Substitutions in an antibody Fv against a recombinase catalytic domain protein

The target is a resolvase/invertase-type recombinase catalytic domain-containing protein from Desulfitobacteriaceae.

Target sequence: MGDEKRAWTYYRVANGDPELMEAQRNELLRHAKSLGYKVVGESYDTGSGRCMDREGIKEVSAAAASGQQMDAVLIKKVSCLGRDILPTLAYIAQLNRWGVEAVSIAEGTIRITAPNEAIDNIIDTIQM

Starting Fv, numbered sequentially along each chain: VH: QVQLQQSGPEVVKPGASVKMSCKASGYDLTDFYMHWVRQKPGQGLDWIGYIGPYRGRIDYDEKFKGKATLTSDTSTSTAYMELSSLRSEDTAVYYCARLHLGSFSKPAQDYWGQGTLVTVSS VL: DIVMTQSPDSLAVSLGERVTMNCKSSQSLYNKFINMDFLAWYQQKPGQSPKLLIYWDYKRASGVPDRFSGSGSGTDFTLTISSVQAEDVAVYYCQQQEEPYTFGGGTKLEIK

Folding the sequences together gives this model.
């Protein structure tokens, strides 16, 4: 029995178009399968929300924080997690604290290796 | 339906070890962390630690490091806790629990075993 | 370690009364990415295992009656029972979930 990895798939679609949503979902599911991930959950956001009112990313966070076992959040590209680099890196660091990696089709696996205090200071100073 | 069935009570002498079990049914054990909680007679709840049975991720409260050892066997859907070097102050009920699944879309629900009484007496 | 302090140790109230109990943490439990405090409340009736009442400060767990509510933020939290019923006799524990887990010492609720 091989080592079974677990992933949550997260995607963003510009306008909630059902065909675009299904296409991105299927791309992520194929990528998860090619990497040997069992998909344990999924969520999405549309491009209509403000930076901090994205319900799909909050479901990722809730799952990671509440003890659902997963190794990674699979995304198409890092910019799906956020528009600005510092808030996005802070979020990836928070996922890493919960034991979850960000795995991007475009950028590969992303881990933030910094002291928790330094990450907390960044999180406290950024507007999200 | 989800159930956590714990092994029966234990009476042991000081210095002994005990290994108790928590059998999960109604869900895949590997999907969630299993927590362990101590409750001494007439006292409150002490969190011991958790194990994620999928990859064996484990964390302990500092005061239980070296005292408690958490393991699991996914083929039998069972989590285990071993307590070593038992003293009379370790007499307590020990619970396993699948604690809280926070979600914005669904209310959380926890599940607790019935508890295993460990009595340490000379 | 995050220390959780509950008060009072015990309460005695009449049926139908409103009751509040308090929980204080030594560090903030607020998480900016969820916009929630990682604070839960549990009920343990005599002879029973504990049961989740409230998570993330104010959200009721499955099957919990509307008379139970949580409030507060940061380091100071309150559990309120709007109209105490006989079946509410229990010990109530708060729990932080920000840095693995720590329970408070409990508040025992009794009926006069």
């Amino acid at each position: 029995m091989g080592d079974e990895k677990r992933a949550w798939t997260y995607y963003r679609v510009a306008n909630g178009d059902p065909e675009l949503m299904e296409a991105q979902r299927n791309e992520l599911l194929r990528h998860a399968k090619s990497l040997g991930y069992k998909v344990v959950g999924e969520s999405y956001d549309t491009g209509s929300g403000r930076c901090m009112d994205r319900e799909g990313i909050k479901e990722v966070s809730a799952a990671a924080a509440s003890g659902q076992q997963m190794d990674a959040v699979l995304i198409k590209k890092v910019s799906c997690l956020g528009r600005d680099i510092l808030p996005t890196l802070a979020y990836i660091a928070q996922l890493n604290r919960w034991g979850v990696e960000a795995v991007s089709i475009a950028e590969g696996t992303i881990r933030i290796t910094a002291p928790n205090e330094a990450i907390d200071n960044i999180i406290d100073t950024i507007q999200m | 339906q989800v159930q956590l069935q714990q092994s029966g009570p234990e009476v042991v002498k000081p210095g002994a070890s005990v290994k108790m079990s928590c059998k999960a049914s109604g869900y895949d054990l590997t999907d969630f962390y299993m927590h362990w909680v101590r409750q001494k007679p007439g006292q409150g709840l002490d969190w011991i630690g958790y194990i994620g049975p999928y990859r064996g991720r484990i964390d302990y409260d500092e005061k239980f490091k070296g005292k408690a050892t958490l393991t699991s066997d996914t083929s039998t859907s069972t989590a285990y806790m071993e307590l070593s070097s038992l003293r009379s102050e370790d007499t307590a009920v020990y619970y396993c629990a699948r604690l809280h699944l926070g979600s914005f879309s669904k209310p959380a629900q926890d599940y607790w075993g019935q508890g295993t009484l460990v009595t340490v007496s000379s | 370690d995050i220390v959780m302090t509950q008060s009072p140790d015990s309460l005695a109230v009449s049926l139908g009364e409103r009751v509040t109990m308090n929980c204080k943490s030594s560090q903030s439990l607020y998480n900016k990415f969820i916009n929630m405090d990682f604070l839960a409340w549990y009920q343990q009736k005599p002879g029973q295992s504990p049961k989740l009442l409230i998570y993330w400060d104010y959200k009721r767990a499955s099957g919990v009656p509307d008379r139970f509510s949580g409030s507060g933020s940061g380091t100071d939290f309150t559990l309120t029972i709007s109209s105490v019923q006989a079946e509410d006799v229990a010990v109530y524990y708060c729990q932080q979930q920000e840095e693995p887990y720590t329970f408070g010492g409990g508040t025992k609720l009794e009926i006069k």

All structures and effects on binding here are computed by a model, not measured.

Round 1 changes VL isoleucine 34 to valine, and the predicted association is on par with the starting design, which remains the running best. Isoleucine rests on target Ser61, and valine on both Ser61 and Ala62. Either branched side chain appears to suit these small helix residues.

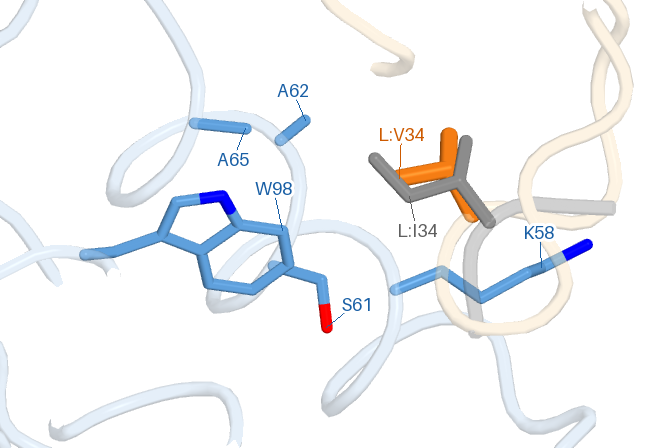
VL isoleucine 34 to valine near target Ser61 and Ala62, with the old side chain gray, the new one orange and target residues blue. These views use one predicted model apiece and draw its polar contacts as dashes; the description keeps to bonds found in a majority of the models.

In round 2, change VH phenylalanine 104 to methionine and what you get is a decline in predicted binding. The ring lies against target Lys58, Glu59 and Ala62, whereas the variant cannot be placed reliably on the target. A flexible chain may be a poor replacement for a broad, rigid ring.

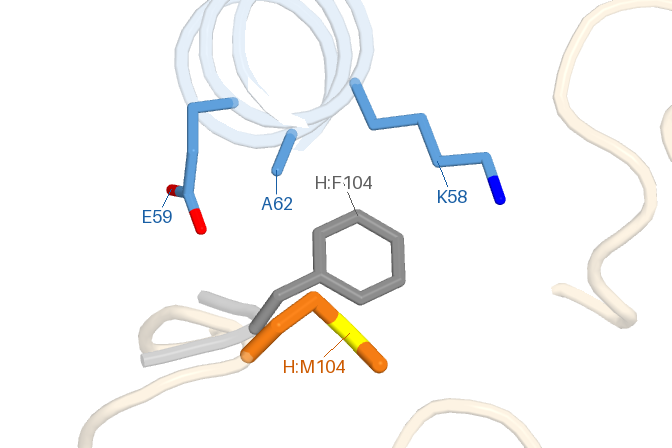
VH phenylalanine 104 to methionine, overlaid on the earlier pose beside target Lys58, Glu59 and Ala62.

Round 3 combines VH tyrosine 33 to asparagine, VH tyrosine 54 to leucine and VL lysine 32 to isoleucine. In the model, the set seems to favor complex formation, and it becomes the running best. Where VH Tyr33 simply leans on target Gly67 and Gln69, asparagine hydrogen bonds to Gln69 and pairs backbone to backbone with Gly67. VH Leu54 stays against target Arg6 and Gln69 but gives up the tyrosine's hydrogen bonds, while neighboring VH Arg55 gains bonds to the backbone of target Gly2 and Glu4. VL residue 32 shifts from target Ile123 to Gln127. Smaller VH side chains may fit the target's loops more closely, but this round cannot apportion the credit.

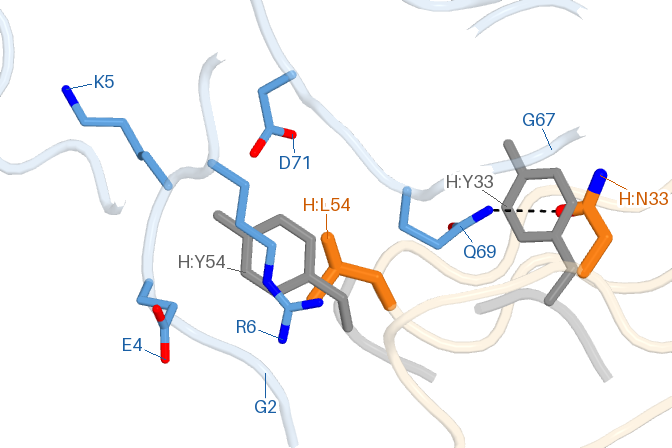
VH tyrosine 54 to leucine and tyrosine 33 to asparagine near target Arg6, Gly67, Gln69 and Asp71.

Round 4 changes VH glycine 52 to alanine and VH glycine 102 to valine. Per the model, the pair probably lowers affinity. Before and after, VH residue 52 only grazes target Gln69, and VH residue 102 only grazes the helix around target Ala62 and Ser66. The contacts do not explain the loss, though one loop or both may need glycine's backbone freedom.

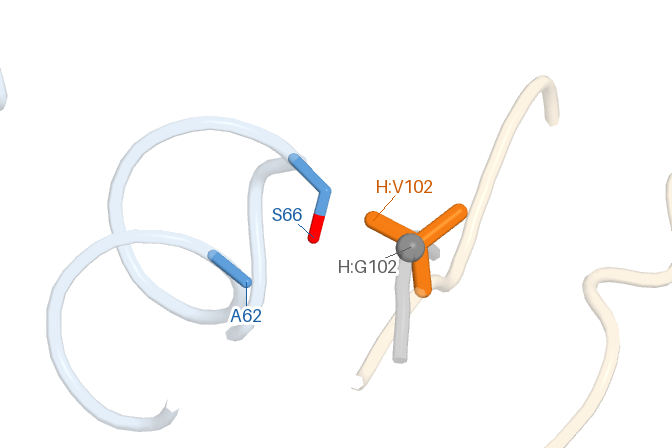
VH glycine 102 to valine beside target Ala62 and Ser66.

For the round 5 binder, carrying VH serine 105 to lysine, predicted association is favored over the running best, and the substitution is kept. Serine hardly reaches target Glu59, while the longer, positively charged lysine forms a salt bridge with it, the likely source of the gain.

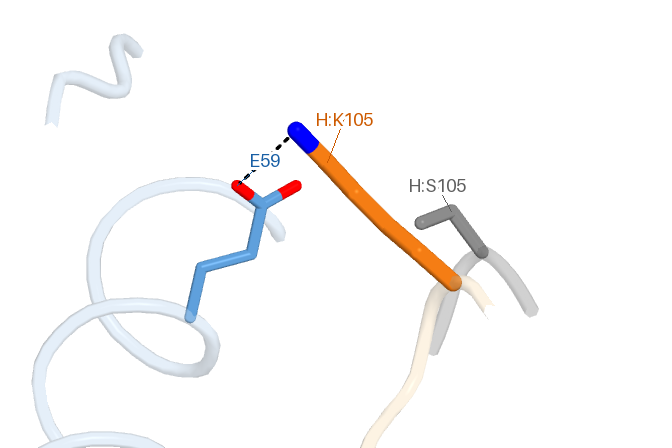
VH serine 105 to lysine beside target Glu59.

In round 6, introduce VH phenylalanine 32 to tyrosine with VH histidine 100 to proline and you get a large decline in predicted binding. VH Phe32 sits against target Gln68, which tyrosine only brushes, and VH Arg57 loses its contact with target Gly99. Neither residue at VH 100 touches the target steadily, so any harm from proline is presumably through loop shape.

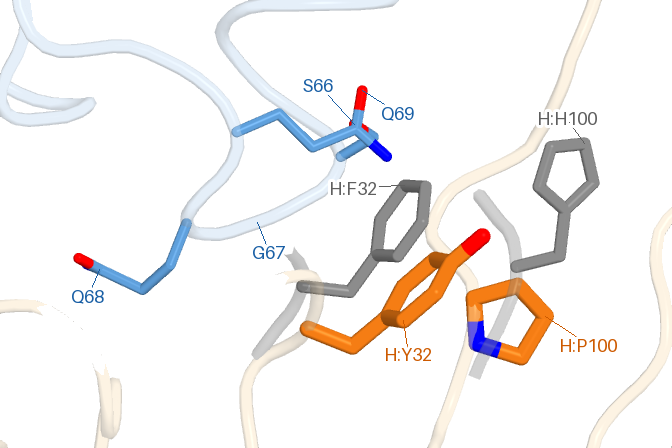
VH phenylalanine 32 to tyrosine and histidine 100 to proline near target Ser66 through Gln69.

Round 7 changes VH phenylalanine 104 to arginine, which in the model seems to disfavor complex formation relative to the running best. Arginine gains a salt bridge to target Glu55, but leaves Ala62 and brings its positive charge close to Lys58. Repulsion may contribute, yet neutral methionine also fares worse, so loss of the ring is the simpler shared explanation.

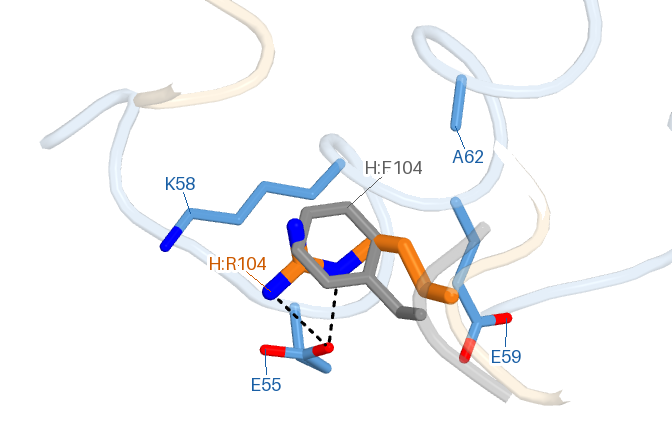
VH phenylalanine 104 to arginine among target Glu55, Lys58, Glu59 and Ala62.

Round 8 pairs VH threonine 30 to serine with VH arginine 57 to methionine. Per the model, this probably lowers affinity sharply. Serine keeps a side-chain hydrogen bond to target Arg6, but the backbone bond is lost. Methionine still touches target Gly99 but cannot replace arginine's bond to the backbone of target Arg97. VH Arg55 also loses its bond to target Glu4. These polar losses may add up.

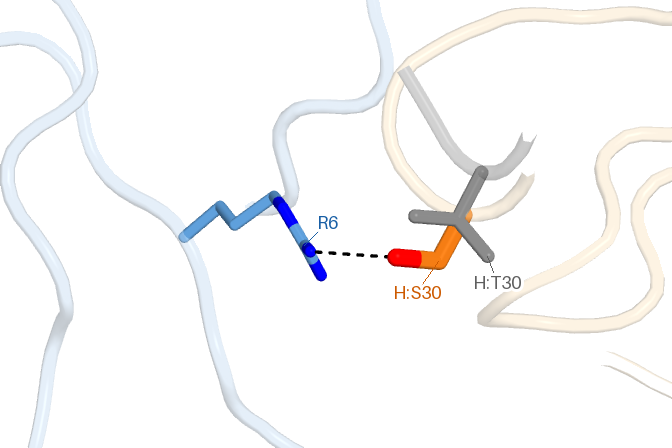
VH threonine 30 to serine beside target Arg6.

The round 9 binder carries VH phenylalanine 104 to arginine, VL asparagine 31 to aspartate and VL isoleucine 34 to valine, and its predicted association is strongly disfavored. The original residues meet target Lys58, Ser61 and Ala62 and skim Trp98, but the variant has no dependable pose to compare. Since the arginine is unfavorable alone, it plausibly accounts for part of the drop.

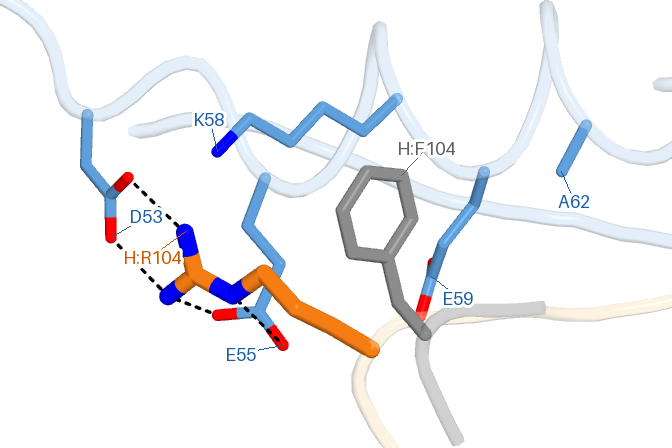
VH phenylalanine 104 to arginine with target Asp53, Glu55, Lys58, Glu59 and Ala62.

In round 10, change VH threonine 30 to glutamate and VH arginine 55 to asparagine, and the result is a steep decline in computed binding. Glutamate gains a salt bridge to target Arg6. Asparagine, however, trades salt bridges to target Asp3 and Asp71, plus a bond to the Glu4 backbone, for a hydrogen bond to Gln69. Removing a positive charge from this acidic patch may cost more than the new pairing returns, although neither change is tested alone.

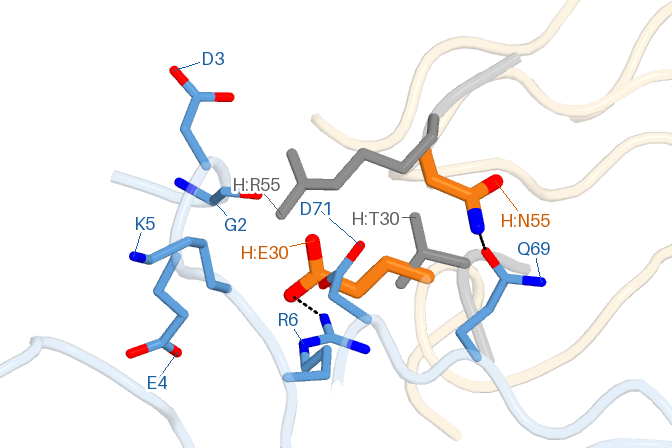
VH arginine 55 to asparagine and threonine 30 to glutamate near target Asp3, Glu4, Arg6, Gln69 and Asp71.

Round 11 joins VL isoleucine 34 to valine with VL asparagine 35 to aspartate. Relative to the running best, the pair seems to favor complex formation in the model, and both are carried forward. Valine preserves the contacts with target Ser61 and Ala62. Asparagine scarcely meets target Lys58, whereas aspartate lies against it and forms a salt bridge. Valine alone makes little difference in round 1, so aspartate is the likelier contributor.

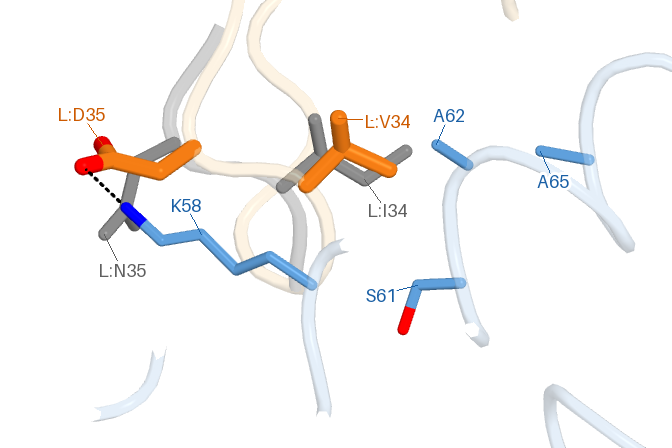
VL isoleucine 34 to valine and asparagine 35 to aspartate near target Lys58, Ser61 and Ala62.

Round 12 makes three VH substitutions: histidine 100 to proline, leucine 101 to serine and phenylalanine 104 to arginine. Per the model, they probably lower affinity. Leucine covers target Ser66 and Gln68, while the short serine only grazes Ser66. Arginine again pairs with target Glu55 while sitting near Lys58. A new backbone hydrogen bond from VH Gly102 to target Ser66 apparently does not compensate.

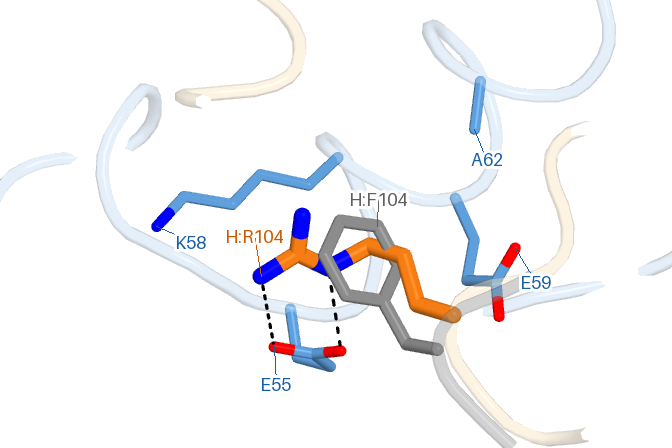
VH phenylalanine 104 to arginine beside target Glu55, Lys58, Glu59 and Ala62.

For the round 13 binder, with only VL asparagine 31 to aspartate, predicted association is disfavored relative to the running best. Both side chains make only glancing contact with target Trp98, so the contacts offer no clear reason. A charge without a partner may be costly here.

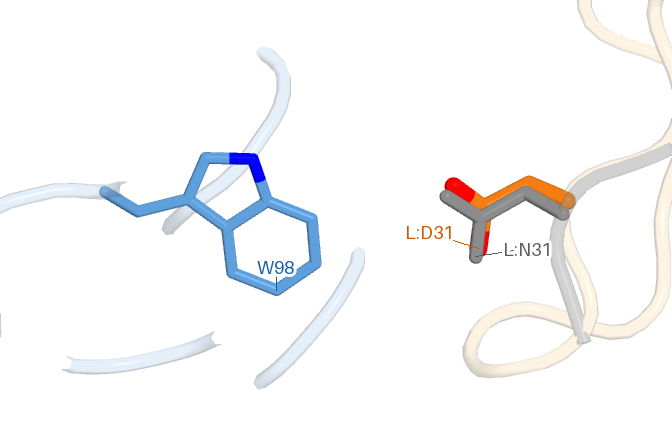
VL asparagine 31 to aspartate beside target Trp98.

In round 14, introduce VH histidine 100 to proline and VH phenylalanine 104 to arginine, and predicted binding declines. Proline loses histidine's faint contact with target Ser66, and arginine once more bridges to target Glu55 close to the like charge of Lys58. VH Leu101 is intact this time, so its loss is not needed for a decline like that of round 12.

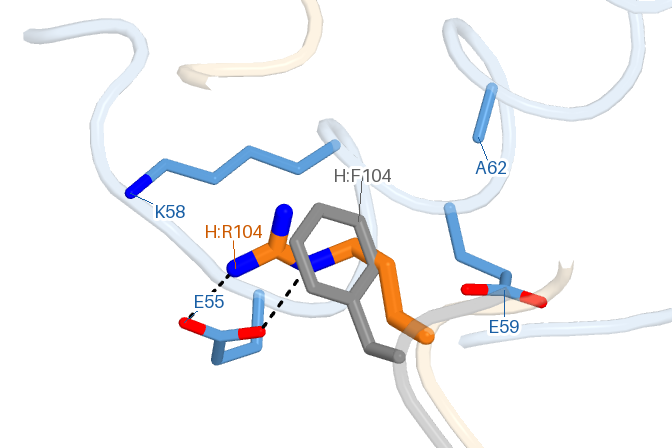
VH phenylalanine 104 to arginine near target Glu55, Lys58, Glu59 and Ala62.

Round 15 returns VL isoleucine 32 to lysine, which seems to leave modelled complex formation about the same, so isoleucine stays. Isoleucine touches target Gln127, whereas lysine lies along Ile123 and Met128 and hydrogen bonds to the backbone of Ile123 and Ile126. Extra contacts need not improve a prediction. The result also suggests that the gain in round 3 comes from one or both VH substitutions.

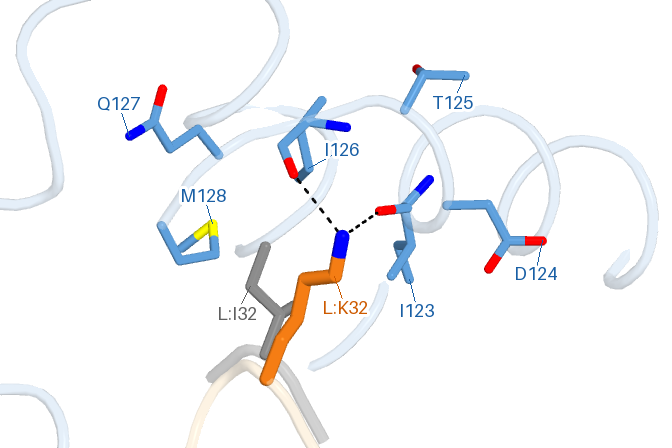
VL isoleucine 32 to lysine beside target Ile123 through Met128.

The best design overall is that of round 11, predicted to bind far better than the start. It carries VH Asn33, Leu54 and Lys105 with VL Ile32, Val34 and Asp35.

Final sequence: VH: QVQLQQSGPEVVKPGASVKMSCKASGYDLTDFNMHWVRQKPGQGLDWIGYIGPLRGRIDYDEKFKGKATLTSDTSTSTAYMELSSLRSEDTAVYYCARLHLGSFKKPAQDYWGQGTLVTVSS VL: DIVMTQSPDSLAVSLGERVTMNCKSSQSLYNIFVDMDFLAWYQQKPGQSPKLLIYWDYKRASGVPDRFSGSGSGTDFTLTISSVQAEDVAVYYCQQQEEPYTFGGGTKLEIK

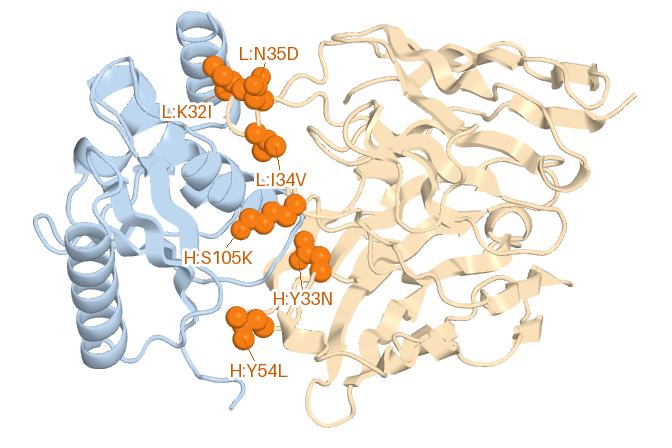
The final complex, with the target pale blue, the binder pale orange and side chains that differ from the start as orange spheres.

Along the target helix from Lys58 to Ser66, the predictions favor nonpolar cover with matched charges. That means phenylalanine at VH 104, supported by VH Leu101, VL Phe38 and VL Trp56, and an acid at VL 35 facing target Lys58. They also favor lysine at VH 105, although its salt bridge to target Glu59 is not a steady feature of the final complex. Nearby, the ring of VL Phe33 lies against target Tyr91, Gln94, Trp98 and Ile123. VL 34 accepts valine or isoleucine, and VL 32 isoleucine or lysine.

Around target Arg6 and the loop from Gly67 to Asp71, the favored design makes polar contacts through VH Thr30, Asp31 and Asn33 and packs with VH Phe32 and Leu54. It keeps VH Arg55 for target Asp71 and VH Arg57 for the backbone of target Arg97.

The predictions argue against methionine or arginine at VH 104 and aspartate at VL 31. On the evidence of combined substitutions only, they also discourage replacing those two VH arginines, enlarging VH Gly52 and Gly102, or placing proline at VH 100. New salt bridges appear to help where they fill a weak contact and leave existing packing and charge pairs in place.